A leucine just past the target's N-terminus sat on an exposed strand, where both chains of the starting antibody reached it. The target was a cupin 2 conserved barrel domain-containing protein from Pseudomonadota, and the binder was an Fv, numbered sequentially along VH and VL. All structures and effects on binding were computed, so they are plausible guesses rather than measurements.

Target sequence: MLEVVLPAQVRIPYPATAFAFQHQQIWVRQGTLIFEEGSQAHRLETGDCLQLGPPTDCTFFNPGSDPCVYVVALVRR

Starting design: VH: QVQLQQSGDDLVKPGASVKLSCKASGYTFTDENIDWIKQRPGQGLEWIGRISIDLDVFYYNEIFKGKATLTVDISSSTAYIQLSSLSSEDSAVYFCARNLKEVGVMDYWGQGTSVTVSS VL: DIQMTQSPASLSASVGETVTITCRTSGDVKKYLAWYQQKQGKSPQLLVYNANNLADGVPSRFSGSGSVTQYTLKISSLQPEDFGNYYCQHYYMQETTFGGGTKVEIK

Co-folded model of the target and the binder:
Amino acid sequence: MLEVVLPAQVRIPYPATAFAFQHQQIWVRQGTLIFEEGSQAHRLETGDCLQLGPPTDCTFFNPGSDPCVYVVALVRR
Amino acid sequence: QVQLQQSGDDLVKPGASVKLSCKASGYTFTDENIDWIKQRPGQGLEWIGRISIDLDVFYYNEIFKGKATLTVDISSSTAYIQLSSLSSEDSAVYFCARNLKEVGVMDYWGQGTSVTVSS
Amino acid sequence: DIQMTQSPASLSASVGETVTITCRTSGDVKKYLAWYQQKQGKSPQLLVYNANNLADGVPSRFSGSGSVTQYTLKISSLQPEDFGNYYCQHYYMQETTFGGGTKVEIK
Repeated sequence: MLEVVLPAQVRIPYPATAFAFQHQQIWVRQGTLIFEEGSQAHRLETGDCLQLGPPTDCTFFNPGSDPCVYVVALVRR
Repeated sequence: QVQLQQSGDDLVKPGASVKLSCKASGYTFTDENIDWIKQRPGQGLEWIGRISIDLDVFYYNEIFKGKATLTVDISSSTAYIQLSSLSSEDSAVYFCARNLKEVGVMDYWGQGTSVTVSS
Repeated sequence: DIQMTQSPASLSASVGETVTITCRTSGDVKKYLAWYQQKQGKSPQLLVYNANNLADGVPSRFSGSGSVTQYTLKISSLQPEDFGNYYCQHYYMQETTFGGGTKVEIK
């Protein structure tokens, strides 16, 4: 598991090739995270979780004024 | 001539904190990431975390949550790691390494800083 | 998380022999895999990246191969300076993990 501290208003783009695995989850521990993939945007608040699908170009964005803390975990089936 | 010069070895007491430094030279500091790696005596390598300097994003291995805090001072081209609430399990050599954004590997490593926690 | 298993944990070999070290991953790392050498008392050094690309300045007796969940570092014609520890690493933008290491000793 990996914890990320994302500053206010910072945007991290990732090309699909940056992901080696599919079945990842994002868990927001603090603040708000917007996860954008294709034409969709997922707003995640503290305590929310999102199961990621197949690798695609995506962006992690903190729309807030305070740091966002989120965890990336792999989910095996 | 990429170089990562780490601070000198430290002997510290249990429960204290220590802050280690990693000064970069020979490249544009904000162009690449800095990773931190722990190695206990006779043990393997354990990834602590990464600083994406240009984005000001910090990545932590969950095992080190609450133990390690990464910071950076761009004006001095220096990355830092602070280790808190030290115990014997924290006695190790701590390396910094340049992580290439485009590839994801650690191509240059600092010389390591030995931290010894004693009673 | 992807588990990394190196084998063997240690090996003894003579100068001039060819040795092979294996890194197995619990999931497909799509060739995002590197190999590092660490001599005793020294910092690790990058040998191979993206499974089979030799890093600058690394002797051609080192080669990497593999795909999906099994990767191999081969050292042909072992030299005295090649004794030490070897680590595999998987990586991509947000996560990385090292294997447990393989110690290569002179017999």

That leucine, target L2, touched VH W47, VH Y59 and VL Q94. VH F58 and Y60 formed backbone hydrogen bonds with V5 and E3 of the same target strand, while CDR-L3 lay against target Y14 and the stretch from A18 to F21. Each design was made from, and compared with, the best so far, called the working design.

## Design 1: VL Y92T

VL Y92T, in CDR-L3, ranked far worse. The tyrosine had rested against target A18, F19, A20 and F21, whereas the threonine variant could not be placed reliably on the target. A short, polar side chain probably covered too little of this nonpolar stretch.

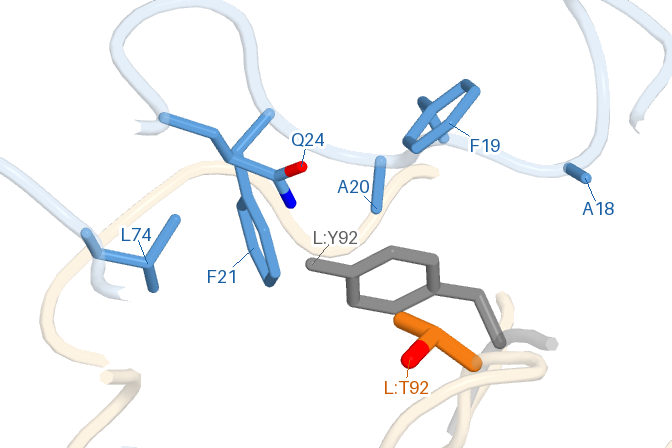
VL Y92T overlaid on the earlier pose near target A18 to F21, with the old side chain gray, the new one orange and target residues blue. Only one of the repeated predictions is pictured each time, with dashes for its possible hydrogen bonds; the text follows the consensus of the predictions, so the two can differ.

## Design 2: VL E95F

VL E95F, also in CDR-L3, was predicted to bind far more tightly. The glutamate had only grazed target L2, but phenylalanine contacted M1, L2, V72 and L74. Replacing a charge with a ring beside this hydrophobic patch plausibly outweighed the loss of VL M93's contact with target Y14. This became the working design.

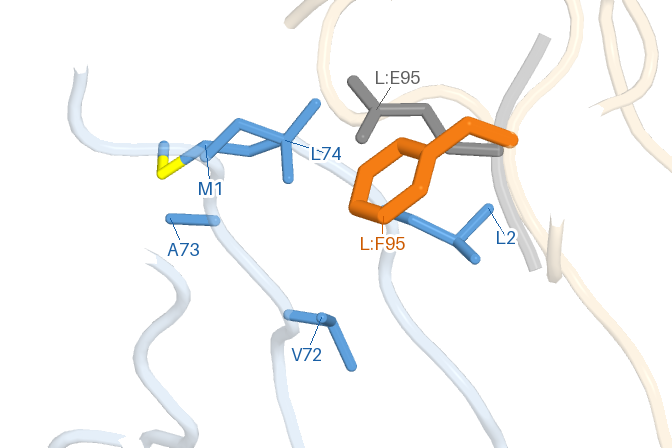
VL E95F with target M1, L2, V72, A73 and L74.

## Design 3: VH Y59L and VL F95V

Together, VH Y59L and VL F95V were predicted to be strongly deleterious. In CDR-H2, Y59 had touched target L2 and V4 and hydrogen-bonded to Y14, while VL F95 had covered the patch around L2. With both rings replaced, no dependable binding pose emerged, and the blame could not be divided between the edits.

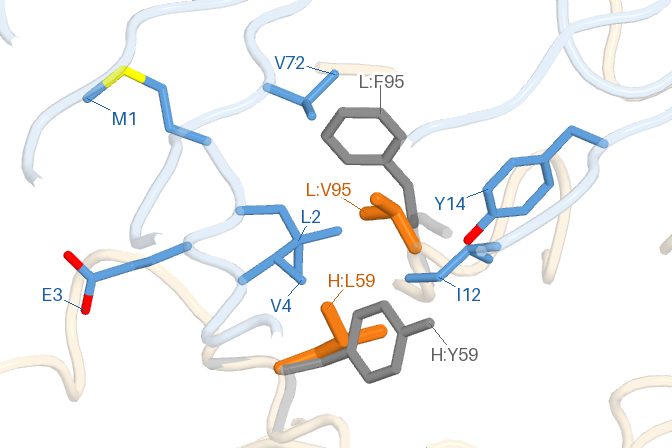
VH Y59L and VL F95V overlaid on the earlier pose, with target M1, L2, V4, Y14 and V72.

## Design 4: VL Q94P

The CDR-L3 edit VL Q94P ranked far worse. Glutamine had lain against target Y14, and with proline the model could not settle on a complex. Proline restricts the backbone and removes its amide hydrogen, which may have disturbed the loop in this particular sequence.

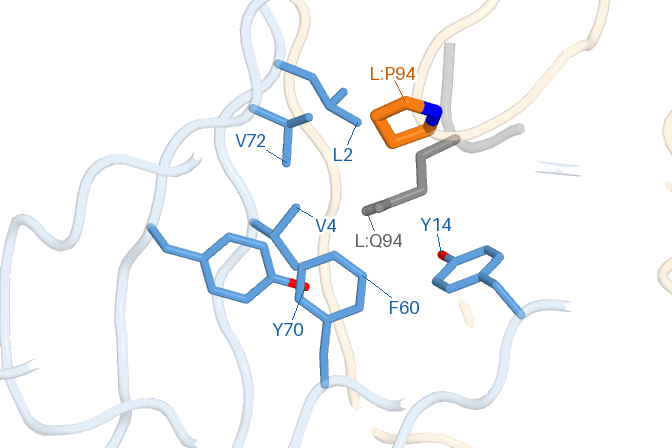
VL Q94P overlaid on the earlier pose, with target L2, V4, Y14 and V72.

## Design 5: VL K30F

In CDR-L1, VL K30F was predicted to weaken binding. The lysine had merely brushed target A20, whereas phenylalanine met A20 and F21, and VL Y92 gained a hydrogen bond to the backbone of target A18. These added contacts did not explain the poorer result.

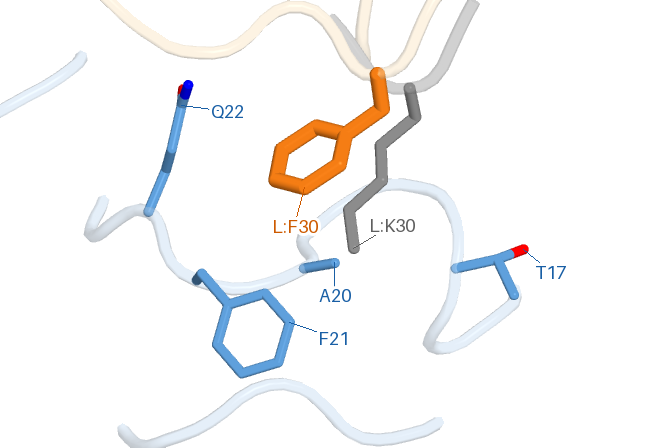
VL K30F with target T17, A20, F21 and Q22.

## Design 6: VL Y92R and VL M93H

The CDR-L3 pair VL Y92R and M93H was predicted to be harmful. In the working design, Y92 had spanned target T17 to F21 and hydrogen-bonded to that backbone, but arginine touched only A20. Histidine met target F19 and A20, where methionine had met A18, F19 and Q24. VL I2 also lost target L74, and VL F95 lost V72. More polar side chains may have suited this surface poorly, though neither edit was tested alone.

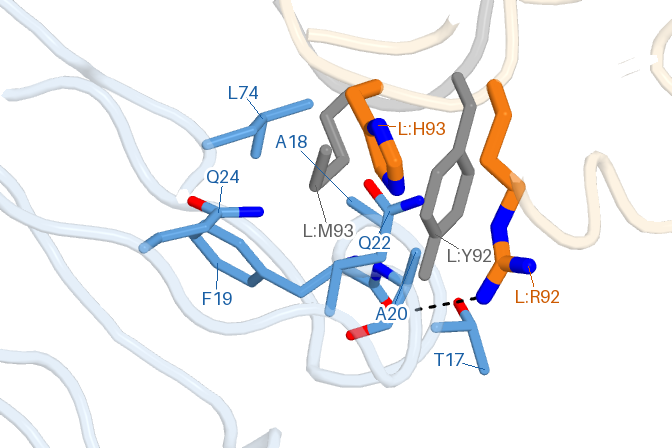
VL Y92R and M93H with target T17 to A20, Q24 and L74.

## Design 7: VL G27N

VL G27N, in CDR-L1, was predicted to be neutral. Glycine had skimmed target F21 and R76, and asparagine only skimmed L74, as expected at the rim of an interface. The glycine was kept.

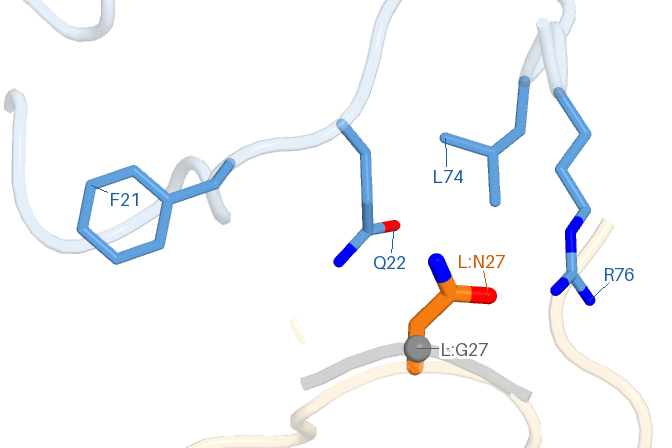
VL G27N with target F21, Q22, L74 and R76.

## Design 8: VL Y92L

VL Y92L was predicted to strengthen binding. Leucine gave up the tyrosine's hydrogen bonds and touched just target A18 and A20. VL M93 regained target Y14, while VH K65 lost its salt bridge to target E3. The contacts alone did not explain the gain, though a compact hydrophobe may have let CDR-L3 settle better. The edit joined VL F95 in the working design.

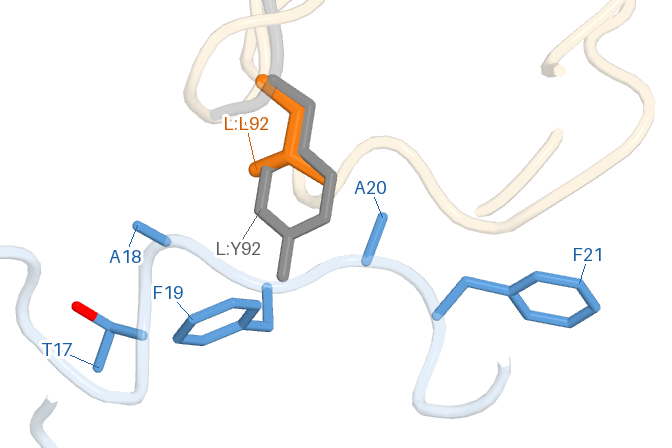
VL Y92L with target T17 to F21.

## Design 9: VL L92I

VL L92I ranked about the same. Isoleucine kept target A20 but not A18, and VL M93 picked up target Q24. The position apparently tolerated a different branching pattern in a hydrophobe of equal size. Leucine stayed.

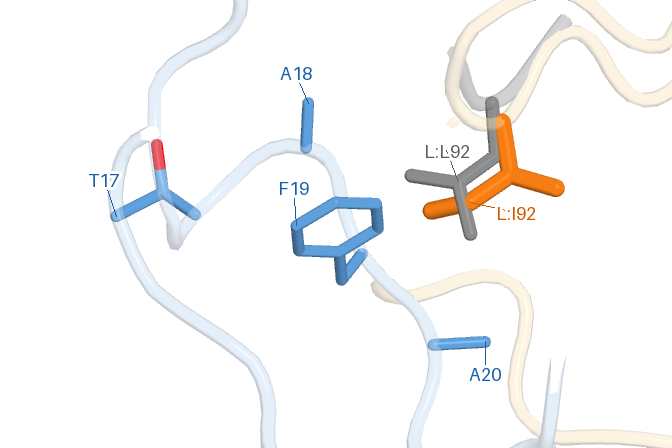
VL L92I with target T17 to A20.

## Design 10: VL L92V and VL F95P

Combining VL L92V with F95P ranked far worse. Leucine had touched target A18 and A20, and phenylalanine L2, V72 and L74, but the variant's placement was too uncertain to assign contacts. Smaller side chains or a stiffened CDR-L3 could each have been responsible.

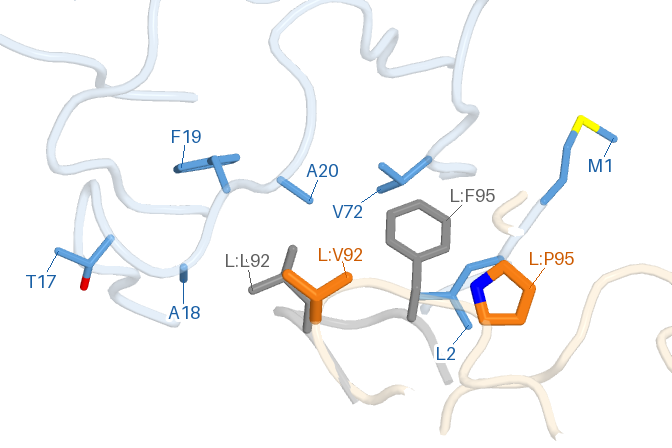
VL L92V and F95P overlaid on the earlier pose, with target L2, A18, A20 and V72.

## Design 11: VL L92M

VL L92M was predicted to be harmless, without being helpful. Methionine touched target A20 and F21 instead of A18 and A20. VL K30 also reached A20, and VH K65 recovered its salt bridge to target E3. Another medium-sized nonpolar residue thus seemed to serve equally well, and leucine remained.

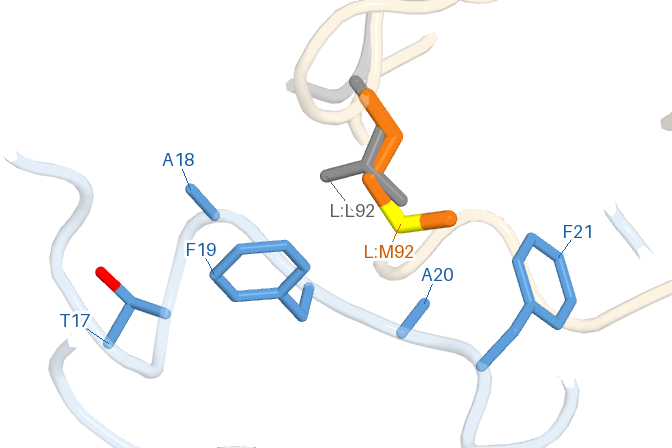
VL L92M with target T17 to F21.

## Design 12: VH D56G and VL Q94P

VH D56G with VL Q94P was predicted to bind far more tightly. In CDR-H2, aspartate had rested on target P7, whereas glycine only grazed V5 and P7. Proline kept the glutamine's contacts with target L2 and Y14 and added F19. VL Y32 gained target A18, VL L92 gained F19, and the salt bridge from VH K65 to target E3 returned.

The same proline had ranked far worse in design 4, which carried VH D56 and VL Y92. Its effect may therefore have depended on context, or the glycine may have compensated by removing a charge beside nonpolar residues. Neither edit could be credited alone, and both entered the working design.

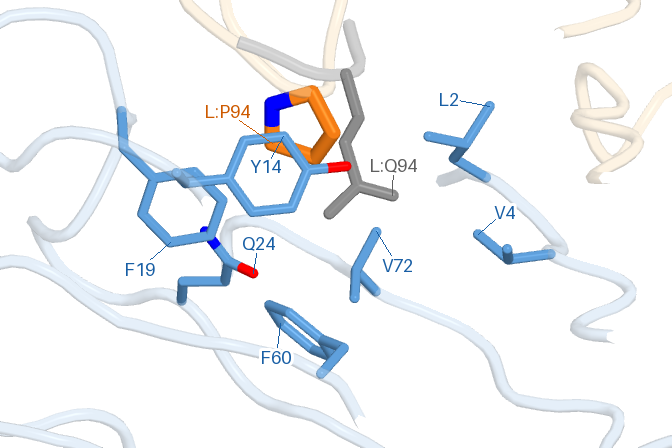
VL Q94P with target L2, V4, Y14, F19 and V72.

## Design 13: VH V57L

VH V57L, in CDR-H2, was predicted to weaken binding greatly. Valine had touched target I12, and leucine reached L6 and P7 as well. VH Y59 gained a hydrogen bond to target Y14, but VL P94 lost contact with that residue. The longer side chain may have shifted the Fv, and valine's preference for strand geometry may also have mattered.

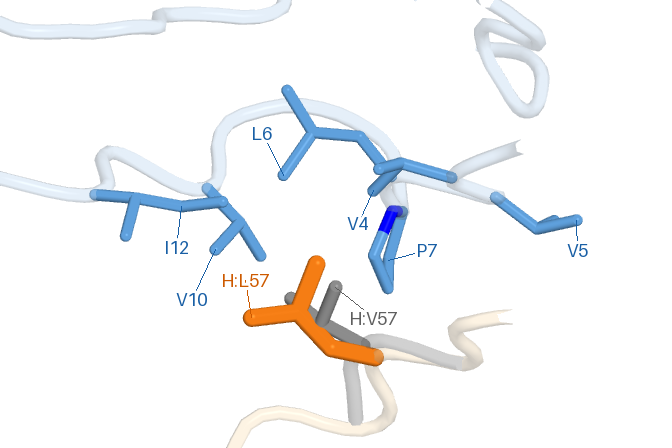
VH V57L with target V5, L6, P7, V10 and I12.

## Design 14: VL Y32I

The CDR-L1 edit VL Y32I left the ranking essentially unchanged. Isoleucine kept the contact with target A18 but lost the tyrosine's hydrogen bond to the T17 backbone, suggesting that this bond was dispensable. Elsewhere, VH Y59 gained a hydrogen bond to target Y14, and VH W47 lost target L2. Tyrosine was retained.

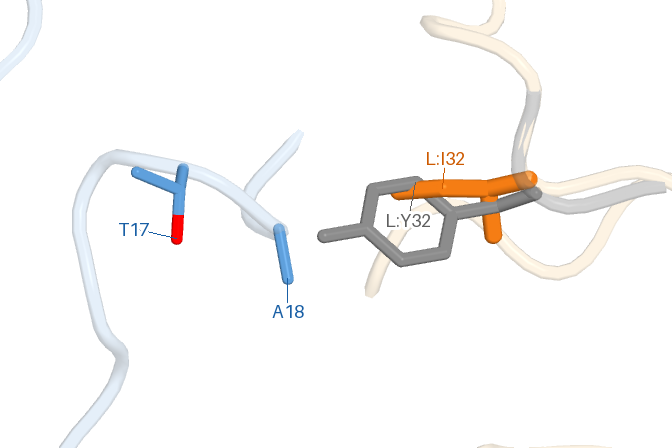
VL Y32I with target T17 and A18.

## Design 15: VH F58W and VL P94F

A strongly deleterious effect was predicted for VH F58W with VL P94F. In CDR-H2, tryptophan preserved both the backbone hydrogen bond and the contact with target V5. The new phenylalanine kept target Y14 but lost L2 and F19. VL M93's backbone bond to target A20 also disappeared, as did the contacts of VL Y32 with A18 and VH L55 with V10. The losses suggested a distorted CDR-L3, without clearing the tryptophan.

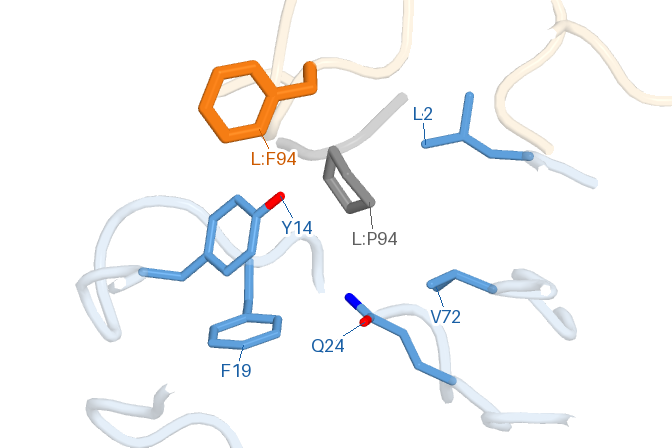
VL P94F with target L2, Y14, F19, Q24 and V72.

## Design 16: VL F95G

VL F95G was predicted to bind more weakly. The ring had contacted target L2, A20, V72, A73 and L74, while glycine scarcely reached L2. VL P94 traded target Y14 for V72, and VL Y32 lost A18. New contacts from VH Y60 to target V5 and VL I2 to F21 apparently did not make up for the uncovered patch.

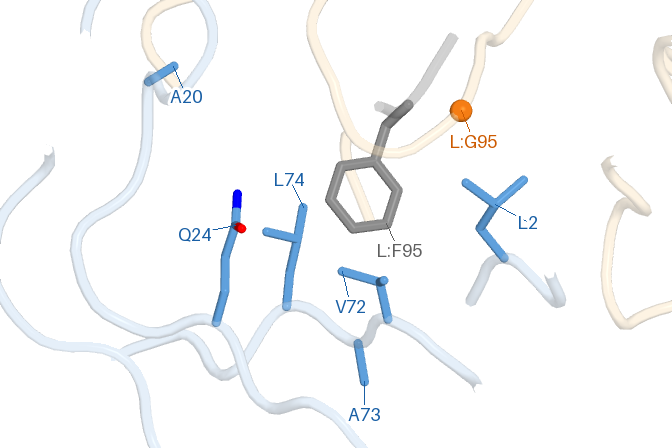
VL F95G with target L2, A20, V72, A73 and L74.

## What the target favored

Design 12 was the best overall. It carried VH D56G and VL Y92L, Q94P and E95F, ranked far better than the start and had a confidently predicted interface.

Final design: VH: QVQLQQSGDDLVKPGASVKLSCKASGYTFTDENIDWIKQRPGQGLEWIGRISIDLGVFYYNEIFKGKATLTVDISSSTAYIQLSSLSSEDSAVYFCARNLKEVGVMDYWGQGTSVTVSS VL: DIQMTQSPASLSASVGETVTITCRTSGDVKKYLAWYQQKQGKSPQLLVYNANNLADGVPSRFSGSGSVTQYTLKISSLQPEDFGNYYCQHYLMPFTTFGGGTKVEIK

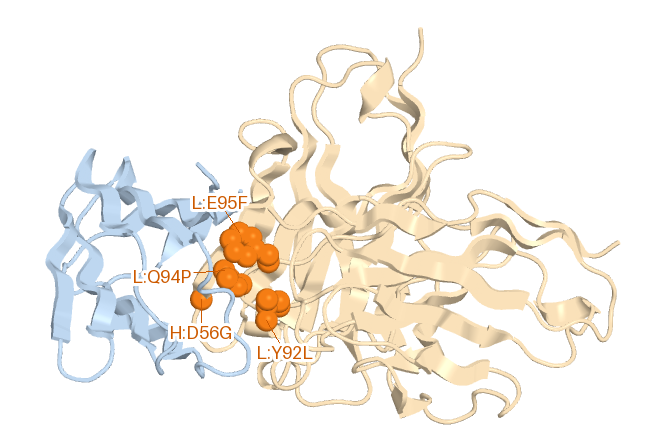
The final complex, with the target pale blue, the binder pale orange and side chains that differ from the start as orange spheres.

The predictions favored a binder that paired with the target's first strand and covered the nonpolar surface beside it. VH F58, Y60 and E62 supplied backbone hydrogen bonds to target V5, E3 and M1, with VH Y59 against L2 and V4. Salt bridges joined VH E62 to target R29 and VH K65 to E3, although their value was not tested directly.

In CDR-L3, the predictions favored an aromatic ring at VL 95 over target L2, V72 and L74, and leucine, isoleucine or methionine at VL 92 against the A18 to A20 loop. VL M93 held that loop through backbone hydrogen bonds. Proline at VL 94, beside target Y14 and F19, was favored only in the company of VH G56 and VL L92. VH 57 did better with valine than leucine next to target I12, while VL 27 and 32 tolerated the changes tried.

The predictions argued against glutamate or glycine at VL 95, threonine at VL 92, and extra hydrophobic bulk at VH 57 or VL 30, where added contacts came with weaker predicted binding.